The target is a DUF1795 domain-containing protein from Micromonosporaceae.

Target sequence: MCKRTDLRPLAELSLTVARTDPKPPLGQPGAACLFEMRTKDGHEANLRVEAATPASEQEARLLYRATAQVTVMTPAGVITGVGDEAEAYTRRSEPGFKYAEYMVRARTGNLVMKVWLAVGGASYAATETLAPKALTLLKATQAAVPTV

Starting minibinder sequence: MSREELEEAKRIAKEVAEYLAEGKIEKAKEKLLELLKKLEKFFPAVAQYMMEAIENAEDEDLAEILAKSIGSIDDILDEEAAQ

Folding the sequences together gives this model.
């Protein structure tokens, strides 16, 4: 996942990658990566891209449902036109700076994906700024992962 | 999944829910992980994902994650029982 993720959709945010960290996937077979980043002003930013391809669409539907059950982020709506099903989530927090998070989870056949984008700053990054970038990353990465 | 395995799973799920209702969060976690290990041979991706998420949950989020997870498992077991 770390080598497959095209970071160009994030270019307008002027993020610098400080660390690239392979992570355990959503399930097997699968892949995940965490990109630890910094904004131009030195605030924390993060991107996590995750994918899994369970052996069947039935198991993928169950896994997709599970990705909603283990998050504490606030549902932000169903997304149409992204995979067979997709839903967005947001969260805002203040761990010493304004931290805005956007997450999308999606299923296409037996492929389950999750993209989490978080940006720190002196003010909260707008959801309208984060959402298109997370969706573009998800769609680009979806094409790179085999399906059953 | 045998009827005996399904009945055992539902019994453990009920114990998890009871621990959560009593505010015994760490006992609920331990029991839910036990249940997920039993379910892994039937739902390997779901069980593995939930176990990792529960193991890595922040302390302030754990109770909510456990409650949501057991609800999802109850739904899975009910669907399995209807077959």
């Amino acid at each position: 996942m770390c080598k497959r993720t095209d970071l160009r959709p994030l270019a307008e945010l002027s993020l610098t990658v400080a660390r690239t960290d392979p992570k355990p996937p959503l399930g097997q077979p699968g892949a995940a990566c965490l990109f630890e980043m910094r904004t131009k002003d030195g605030h924390e930013a993060n991107l996590r891209v995750e994918a899994a391809t369970p052996a069947s669409e039935q198991e993928a539907r169950l896994l997709y449902r599970a990705t909603a059950q283990v998050t504490v982020m606030t549902p932000a709506g169903v997304i149409t036109g992204v995979g067979d099903e997709a839903e967005a989530y947001t969260r805002r927090s203040e761990p010493g700076f304004k931290y805005a998070e956007y997450m999308v989870r999606a299923r296409t056949g037996n492929l389950v994906m999750k993209v989490w984008l978080a940006v720190g700053g002196a003010s909260y990054a707008a959801t309208e700024t984060l959402a298109p970038k997370a969706l573009t990353l998800l769609k680009a990465t979806q094409a790179a992962v085999p399906t059953v | 999944m045998s009827r005996e395995e399904l009945e055992e799973a539902k019994r453990i799920a009920k114990e998890v829910a009871e621990y959560l209702a009593e505010g015994k969060i760490e006992k609920a976690k331990e029991k839910l992980l036990e249940l997920l290990k039993k379910l892994e041979k039937f739902f390997p991706a779901v069980a593995q994902y939930m176990m990792e998420a529960i193991e890595n949950a922040e302390d302030e989020d754990l109770a909510e994650i456990l409650a949501k997870s057991i609800g999802s498992i109850d739904d899975i077991l009910d669907e399995e029982a209807a077959q």

All structures and effects described here come from computational prediction, not measurement, and real binding may differ.

When P44Y and Y49L are applied to the starting design, binding is predicted to weaken sharply, and the candidate has no reliable placement on the target. Both positions lie in the binder's third helix. In the starting design, Pro44 rests against target Glu59, while Tyr49 lies across target Leu26, Leu63, Ala66, Thr67 and Val70 and hydrogen bonds to Lys114. Leucine lacks tyrosine's reach and hydroxyl, which is a plausible cause, though P44Y may share the blame. The starting design remains the template, the best design so far and the basis for the next candidate.

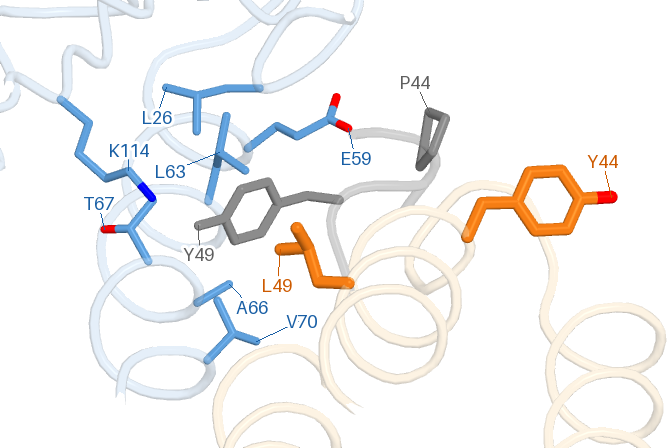
Y49L and P44Y laid onto the earlier pose near target Leu26, Glu59, Leu63 and Lys114, with old side chains gray, new ones orange and target residues blue. The close-ups each come from a single predicted structure, whose polar contacts are dashed; the text counts only contacts that most of the models share.

Were the binder to take on D74L, the expected result would be better binding. Neither aspartate nor leucine at this position in the fourth helix keeps a lasting contact with the target, although binder Lys68 gains a hydrogen bond to the backbone of target Ala68. Leucine favors helices more than aspartate does, so the benefit may come indirectly from a steadier helix. D74L enters the template.

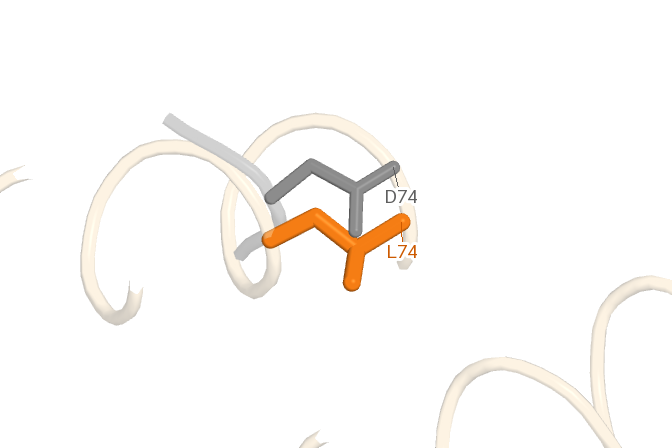
D74L, with no target residue near enough to be drawn.

The next substitution is V46N, and the predicted verdict is roughly neutral for binding. Val46, in the binder's third helix, nestles against target Leu62 and Leu63. Asparagine gives up Leu63 but stays against Leu62 and hydrogen bonds to its backbone, so a polar bond appears to offset the lost nonpolar contact. The template keeps valine.

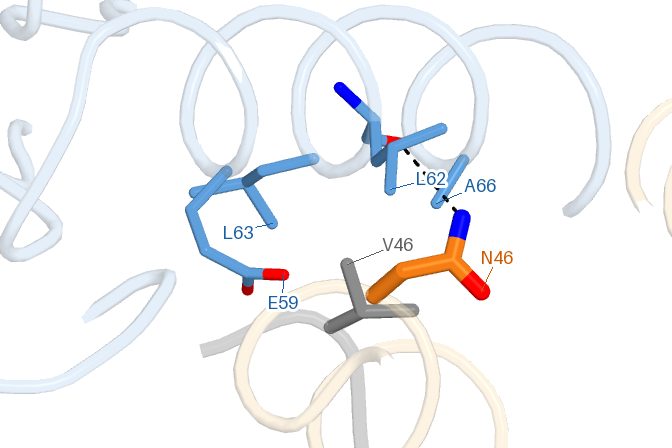
V46N beside target Glu59, Leu62, Leu63 and Ala66.

Engineered into the template, I65K is predicted to loosen binding. From the binder's fourth helix, Ile65 covers target Val70 and Val72, whereas lysine reaches only Val72. Binder Met50 takes up contact with Val70 as Ala53 loses it, and binder Lys68 loses its bond to the backbone of target Ala68. A flexible, charged side chain seems a poor match for these valines, and isoleucine stays.

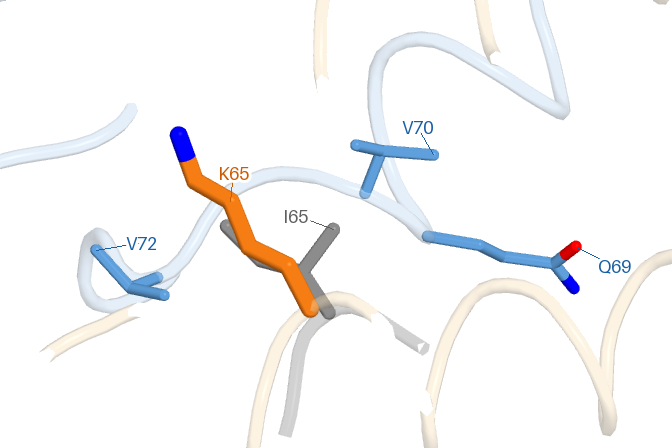
I65K beside target Gln69, Val70 and Val72.

When L6I and K68L are applied together, the modelled interaction strengthens. Position 6, in the binder's first helix, makes no sustained target contact in either form. Lys68 lies against target Gln69 and bonds to the backbone of Ala68 and Thr71, while leucine only grazes this stretch. Its neighbors adjust: binder Tyr49 trades its bond to target Lys114 for one to the Val70 backbone, Met50 moves from target Ala66 to Val70, Ile65 gains target Thr71, and Ala53 loses Val70. The repacking may explain the gain, but neither substitution is tested alone. Both are carried forward.

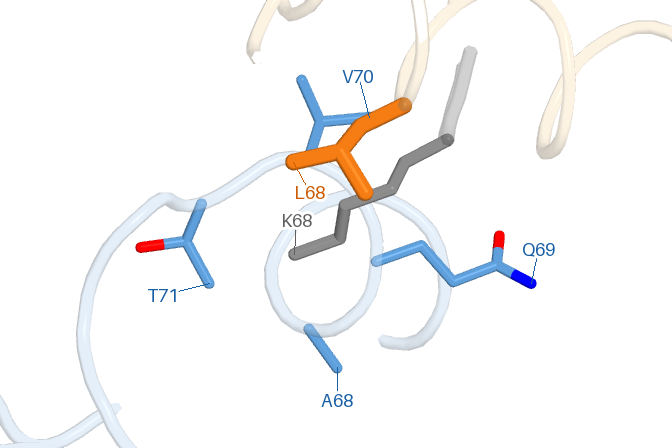
K68L beside target Ala68, Gln69, Val70 and Thr71.

With E58R, the binder would be expected to bind better. Glu58, in the loop before the binder's fourth helix, has no consistent partner on the target. Arginine reaches the target's strands, forming a salt bridge with Glu101 and a hydrogen bond with Ser93. It also comes close to the like charge of target Arg91, but the new attractions apparently outweigh that repulsion. E58R joins the template.

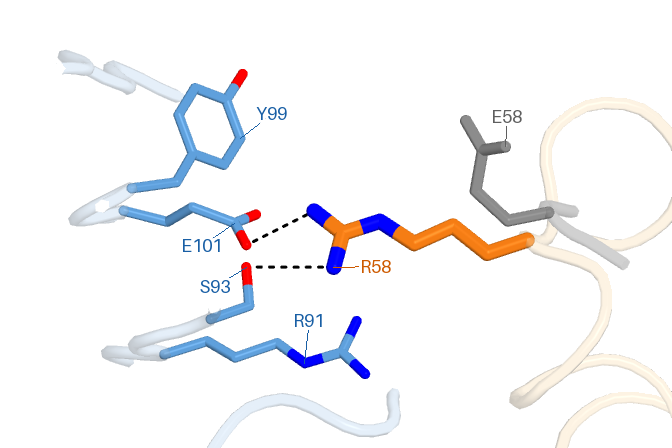
E58R beside target Arg91, Ser93, Tyr99 and Glu101.

The next candidate combines P44D, Q48Y and I65Y, and is predicted to be destabilizing for binding. Asp44 retains little of proline's contact with target Glu59 and puts a negative charge near it. Tyr48 extends glutamine's contact with target Gln28 to Pro25 and Gly27, Tyr65 adds Thr71 to the valines that isoleucine covers, and binder Leu68 settles against target Val70. The wider contact brings no net benefit. Charge repulsion could be responsible, but the effects cannot be separated, and none of the substitutions is kept.

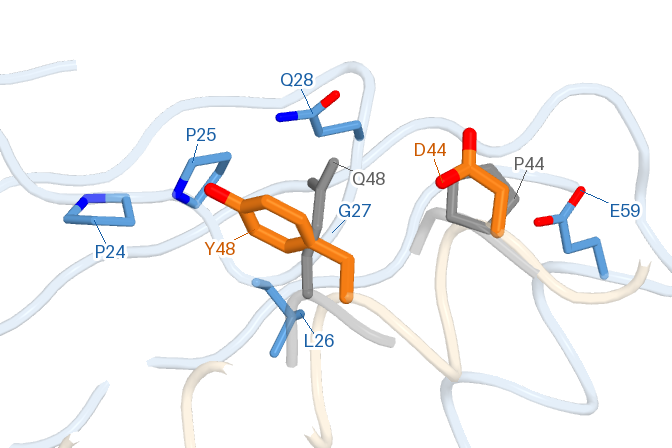
Q48Y and P44D beside the target's Pro24 to Gln28 stretch and Glu59.

Built into the template, V46T, D61L and E64F are predicted to loosen binding severely, leaving no dependable model of the complex. In the template, Val46 meets target Leu62 and Leu63. Asp61 and Glu64, in the fourth helix, both lean on target Val72, and Asp61 also forms a salt bridge with Arg91. Since position 46 tolerates polar asparagine, suspicion falls more on replacing the acids with hydrophobic residues, though threonine is not cleared. The template stands.

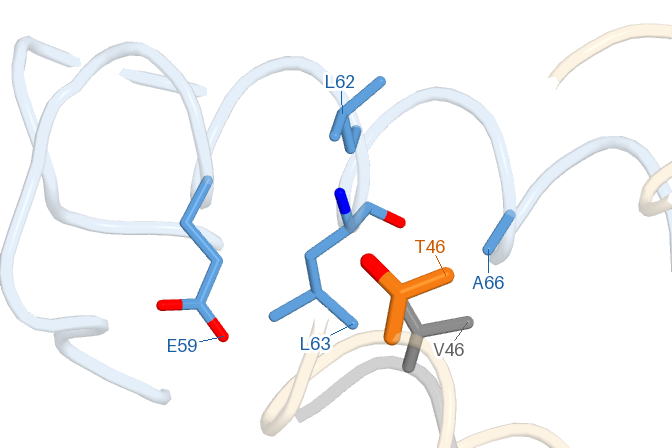
V46T beside target Glu59, Leu62, Leu63 and Ala66.

When V16I, E52D and S72A are applied, binding should strengthen, according to the prediction. Position 16, in the binder's first helix, stays clear of the target. Asp52 keeps glutamate's salt bridge with target Arg48, but leaves Pro24 and sits near the like-charged Glu50. Ala72 still rests against target Gln69 without serine's hydrogen bond, and binder Tyr49 loses its bond to the target Val70 backbone. These contacts do not explain the gain; better helix formation or internal packing might. All three substitutions pass into the template.

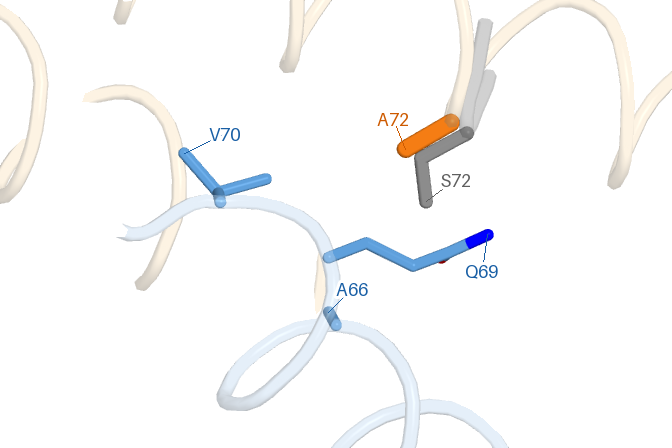
S72A beside target Ala66, Gln69 and Val70.

Were the binder to adopt D75Y, the predicted result would be a large loss of binding. Asp75, in the fourth helix, hydrogen bonds to target Gln69. Tyrosine instead lies against target Arg65 and bonds to it, while binder Glu79 loses its salt bridge to that arginine. Farther off, binder Ala45 loses both its packing and its backbone bond with target Glu59. The bulky ring seems to win a local contact by unseating established ones, so aspartate is retained.

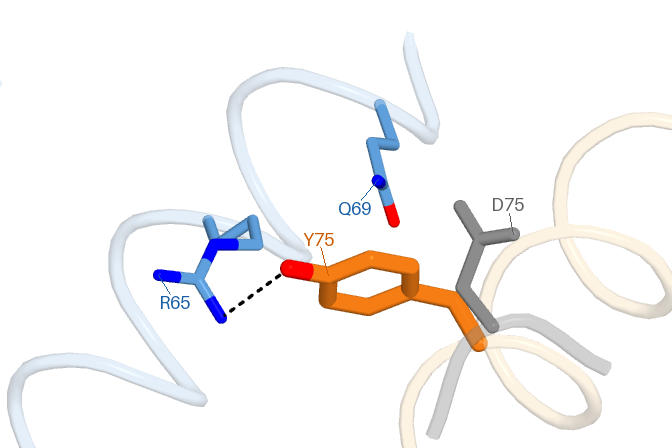
D75Y beside target Arg65 and Gln69.

For A45P, Q48H and L68I together, the computed verdict is strongly destabilizing, with no trustworthy bound arrangement. In the template, Gln48 and Leu68 only brush the target, but Ala45 tucks against target Pro54, Glu59 and Leu63 and makes a backbone hydrogen bond to Glu59. Proline has no amide hydrogen to donate, making A45P the likeliest cause, although it is not isolated. The candidate is set aside.

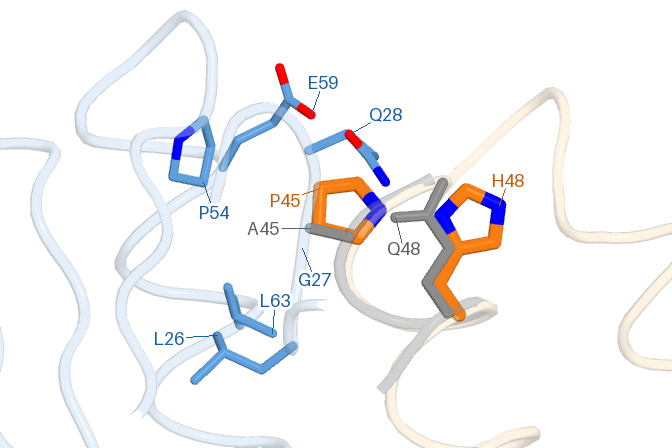
A45P and Q48H near target Leu26, Gln28, Pro54, Glu59 and Leu63.

Introduced into the template, E64A, S69M and Q83F loosen predicted binding. Ala64 loses most of glutamate's contact with target Val72, and Phe83, at the binder's end, loses glutamine's faint contact with target Gln58. Met69 presses on target Val70, which serine only skims. Binder Leu68 also gains Val70, but Met50 and Ile65 lose it, and Tyr49 leaves target Ala66. New contacts from binder Val46 to target Ala66 and from Gln48 to the target Gly27 backbone do not compensate. Crowding around Val70 is one possible reason, and the template is unchanged.

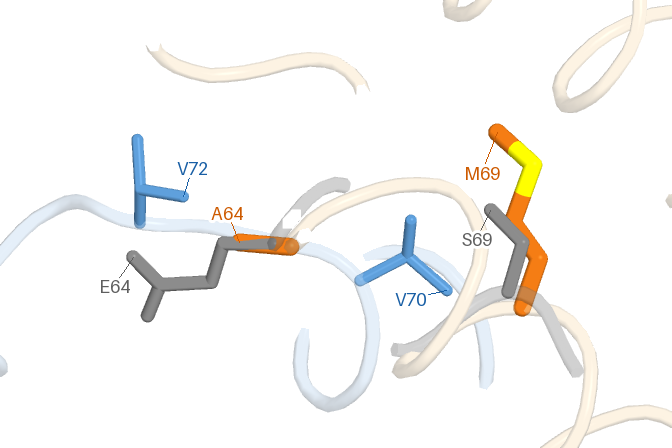
E64A and S69M beside target Val70 and Val72.

When D75P is applied, the interaction is expected to weaken. The binder loses the hydrogen bond from Asp75 to target Gln69, and proline offers no lasting contact in return. Proline within the fourth helix is also likely to distort it. Binder Tyr49 regains its bond to the target Val70 backbone, but the template still keeps aspartate.

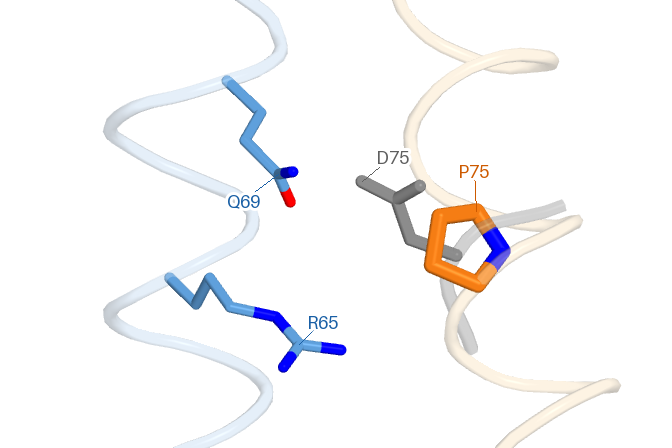
D75P beside target Arg65 and Gln69.

Were the binder to take on A45S, predicted binding would be about the same. Serine preserves the backbone bond to target Glu59 and the packing against Glu59 and Leu63. It adds another hydrogen bond to Glu59 but gives up Pro54, while binder Tyr49 bonds to the target Val70 backbone. A small side chain with a free backbone amide appears sufficient here. Alanine remains in the template.

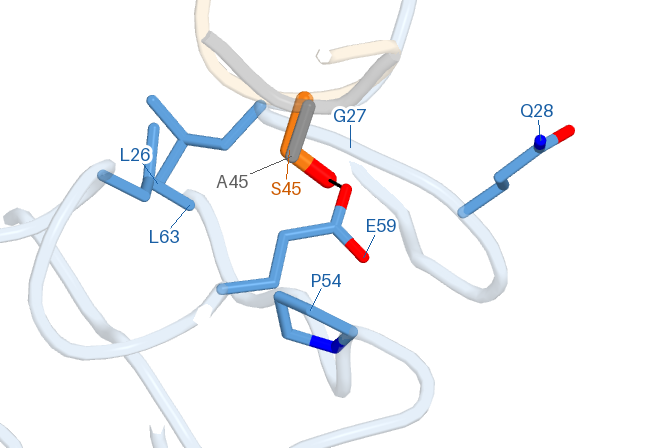
A45S near target Leu26, Pro54, Glu59 and Leu63.

The substitution A53F comes out as destabilizing for binding in the prediction. Ala53, in the binder's third helix, lies just within reach of target Val70, and phenylalanine makes full contact with it. Binder Leu68 gains Val70 too, but Met50 and Ile65 lose it and Tyr49 loses target Ala66. The same losses accompany the candidate containing S69M, suggesting that extra bulk here displaces better packing. The substitution is dropped.

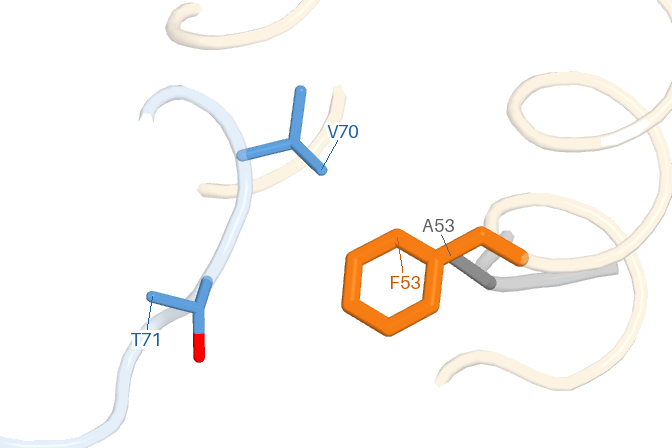
A53F beside target Val70 and Thr71.

Engineered into the template, M50I, I70V and D75S roughly preserve predicted binding. Ile50 takes over methionine's contact with target Val70, and binder position 70 stays off the target in both forms. Ser75 loses the hydrogen bond to target Gln69 and only brushes that residue and Arg65. The bond therefore looks dispensable, at least in this combination, which suggests that tyrosine and proline suffer more from their shape than from its loss. The template is retained.

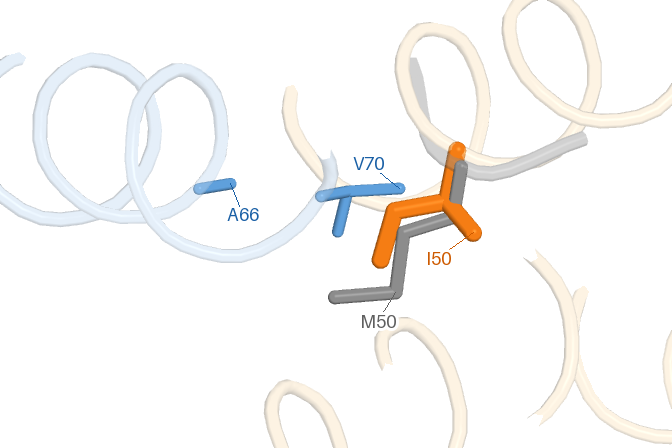
M50I beside target Ala66 and Val70.

When P44R and D75N are applied, modelled binding weakens. Arg44 abandons proline's contact with target Glu59 and bonds to the backbone of Gly27, forming no salt bridge despite its charge. Asn75 keeps only slight contact with target Gln69. Binder Val46 gains target Ala66 and Ile76 gains Leu62, but Tyr49 loses Ala66 and Ile65 loses Thr71. The apparent tolerance for serine at 75 points tentatively to P44R as the cause. Neither substitution is adopted.

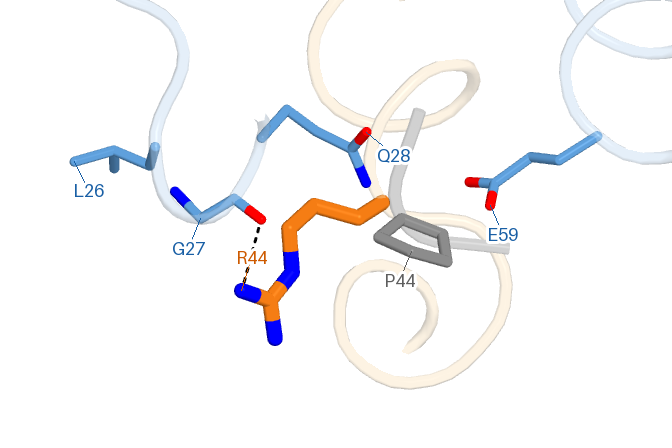
P44R beside target Leu26, Gly27, Gln28 and Glu59.

With I76K, the expected result is a loss of binding. Ile76, in the binder's fourth helix, lightly touches target Arg65, whereas lysine lies against Leu62. Binder Pro44 then loses target Glu59, Ile65 loses Thr71, and Asp75 loses its bond to Gln69. A positive charge near target Arg65, or poorer packing between the binder's helices, could account for these scattered losses. Isoleucine stays.

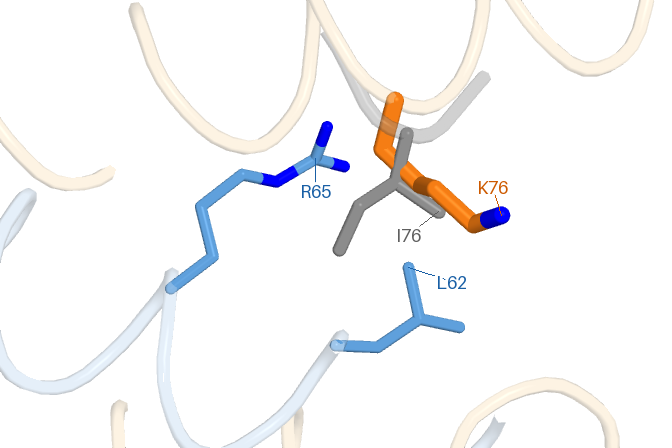
I76K beside target Leu62 and Arg65.

The pair Y49V and S69K is predicted to be strongly destabilizing, and the candidate finds no credible position on the target. In the template, Tyr49 spans target Leu26, Leu63, Ala66 and Thr67 and bonds to Lys114, while Ser69 only skims Val70. Valine cannot span that surface, and lysine adds bulk and charge beside Val70. The outcome echoes the candidate containing Y49L, though in both cases a second substitution may contribute. Neither change is kept.

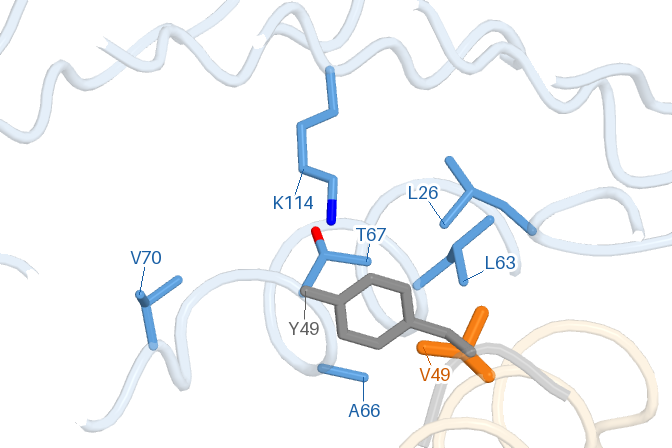
Y49V beside target Leu26, Leu63, Ala66, Thr67, Val70 and Lys114.

The best design overall is the template reached with V16I, E52D and S72A, which also carries D74L, L6I, K68L and E58R. Its interface is modelled with confidence, and its predicted binding is far better than that of the starting design.

Final sequence: MSREEIEEAKRIAKEIAEYLAEGKIEKAKEKLLELLKKLEKFFPAVAQYMMDAIENARDEDLAEILALSIGAILDILDEEAAQ

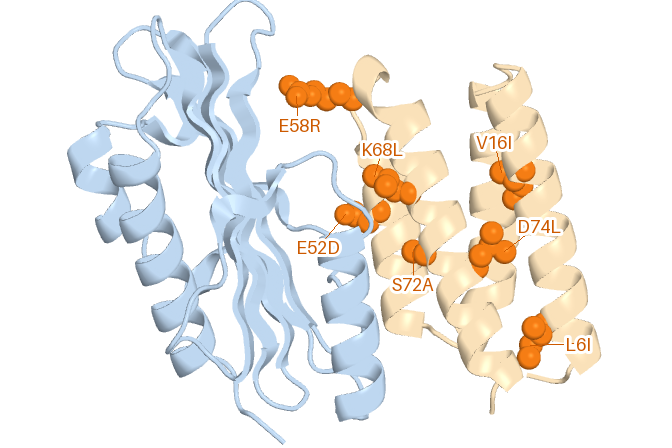
The whole final complex, with the target pale blue, the binder pale orange and side chains that differ from the start shown as orange spheres.

Against this target, the predictions favor a closely fitted, largely nonpolar center along target Leu62 to Val72. On the binder, they favor keeping tyrosine at 49, reaching from target Leu26 to Lys114, and a small residue such as alanine or serine at 45, with its backbone free to bond to target Glu59. Binder Phe43 and Val46 cover target Leu62, with asparagine tolerated at 46. Pro44 is best retained, although its replacements are only tested in combination. Around target Val70 and Val72, the preferred arrangement is isoleucine at binder position 65, methionine or possibly isoleucine at 50, and small residues at 53 and probably 69.

At the edges, the predictions favor complementary charges: binder Arg58 with target Glu101, Asp61 with Arg91, Asp52 with Arg48, and Glu79 with Arg65. Binder position 75 suits aspartate and may accept serine. Helix-friendly residues also appear useful, as with leucine at 74, off the interface, and perhaps alanine at 72. The changes to avoid are lysine at 65 or 76, an aromatic ring at 53 or 75, proline at 75 and probably 45, and probably any smaller aliphatic residue at 49. A new contact is a poor bargain in these models when it displaces the packing and salt bridges already in place.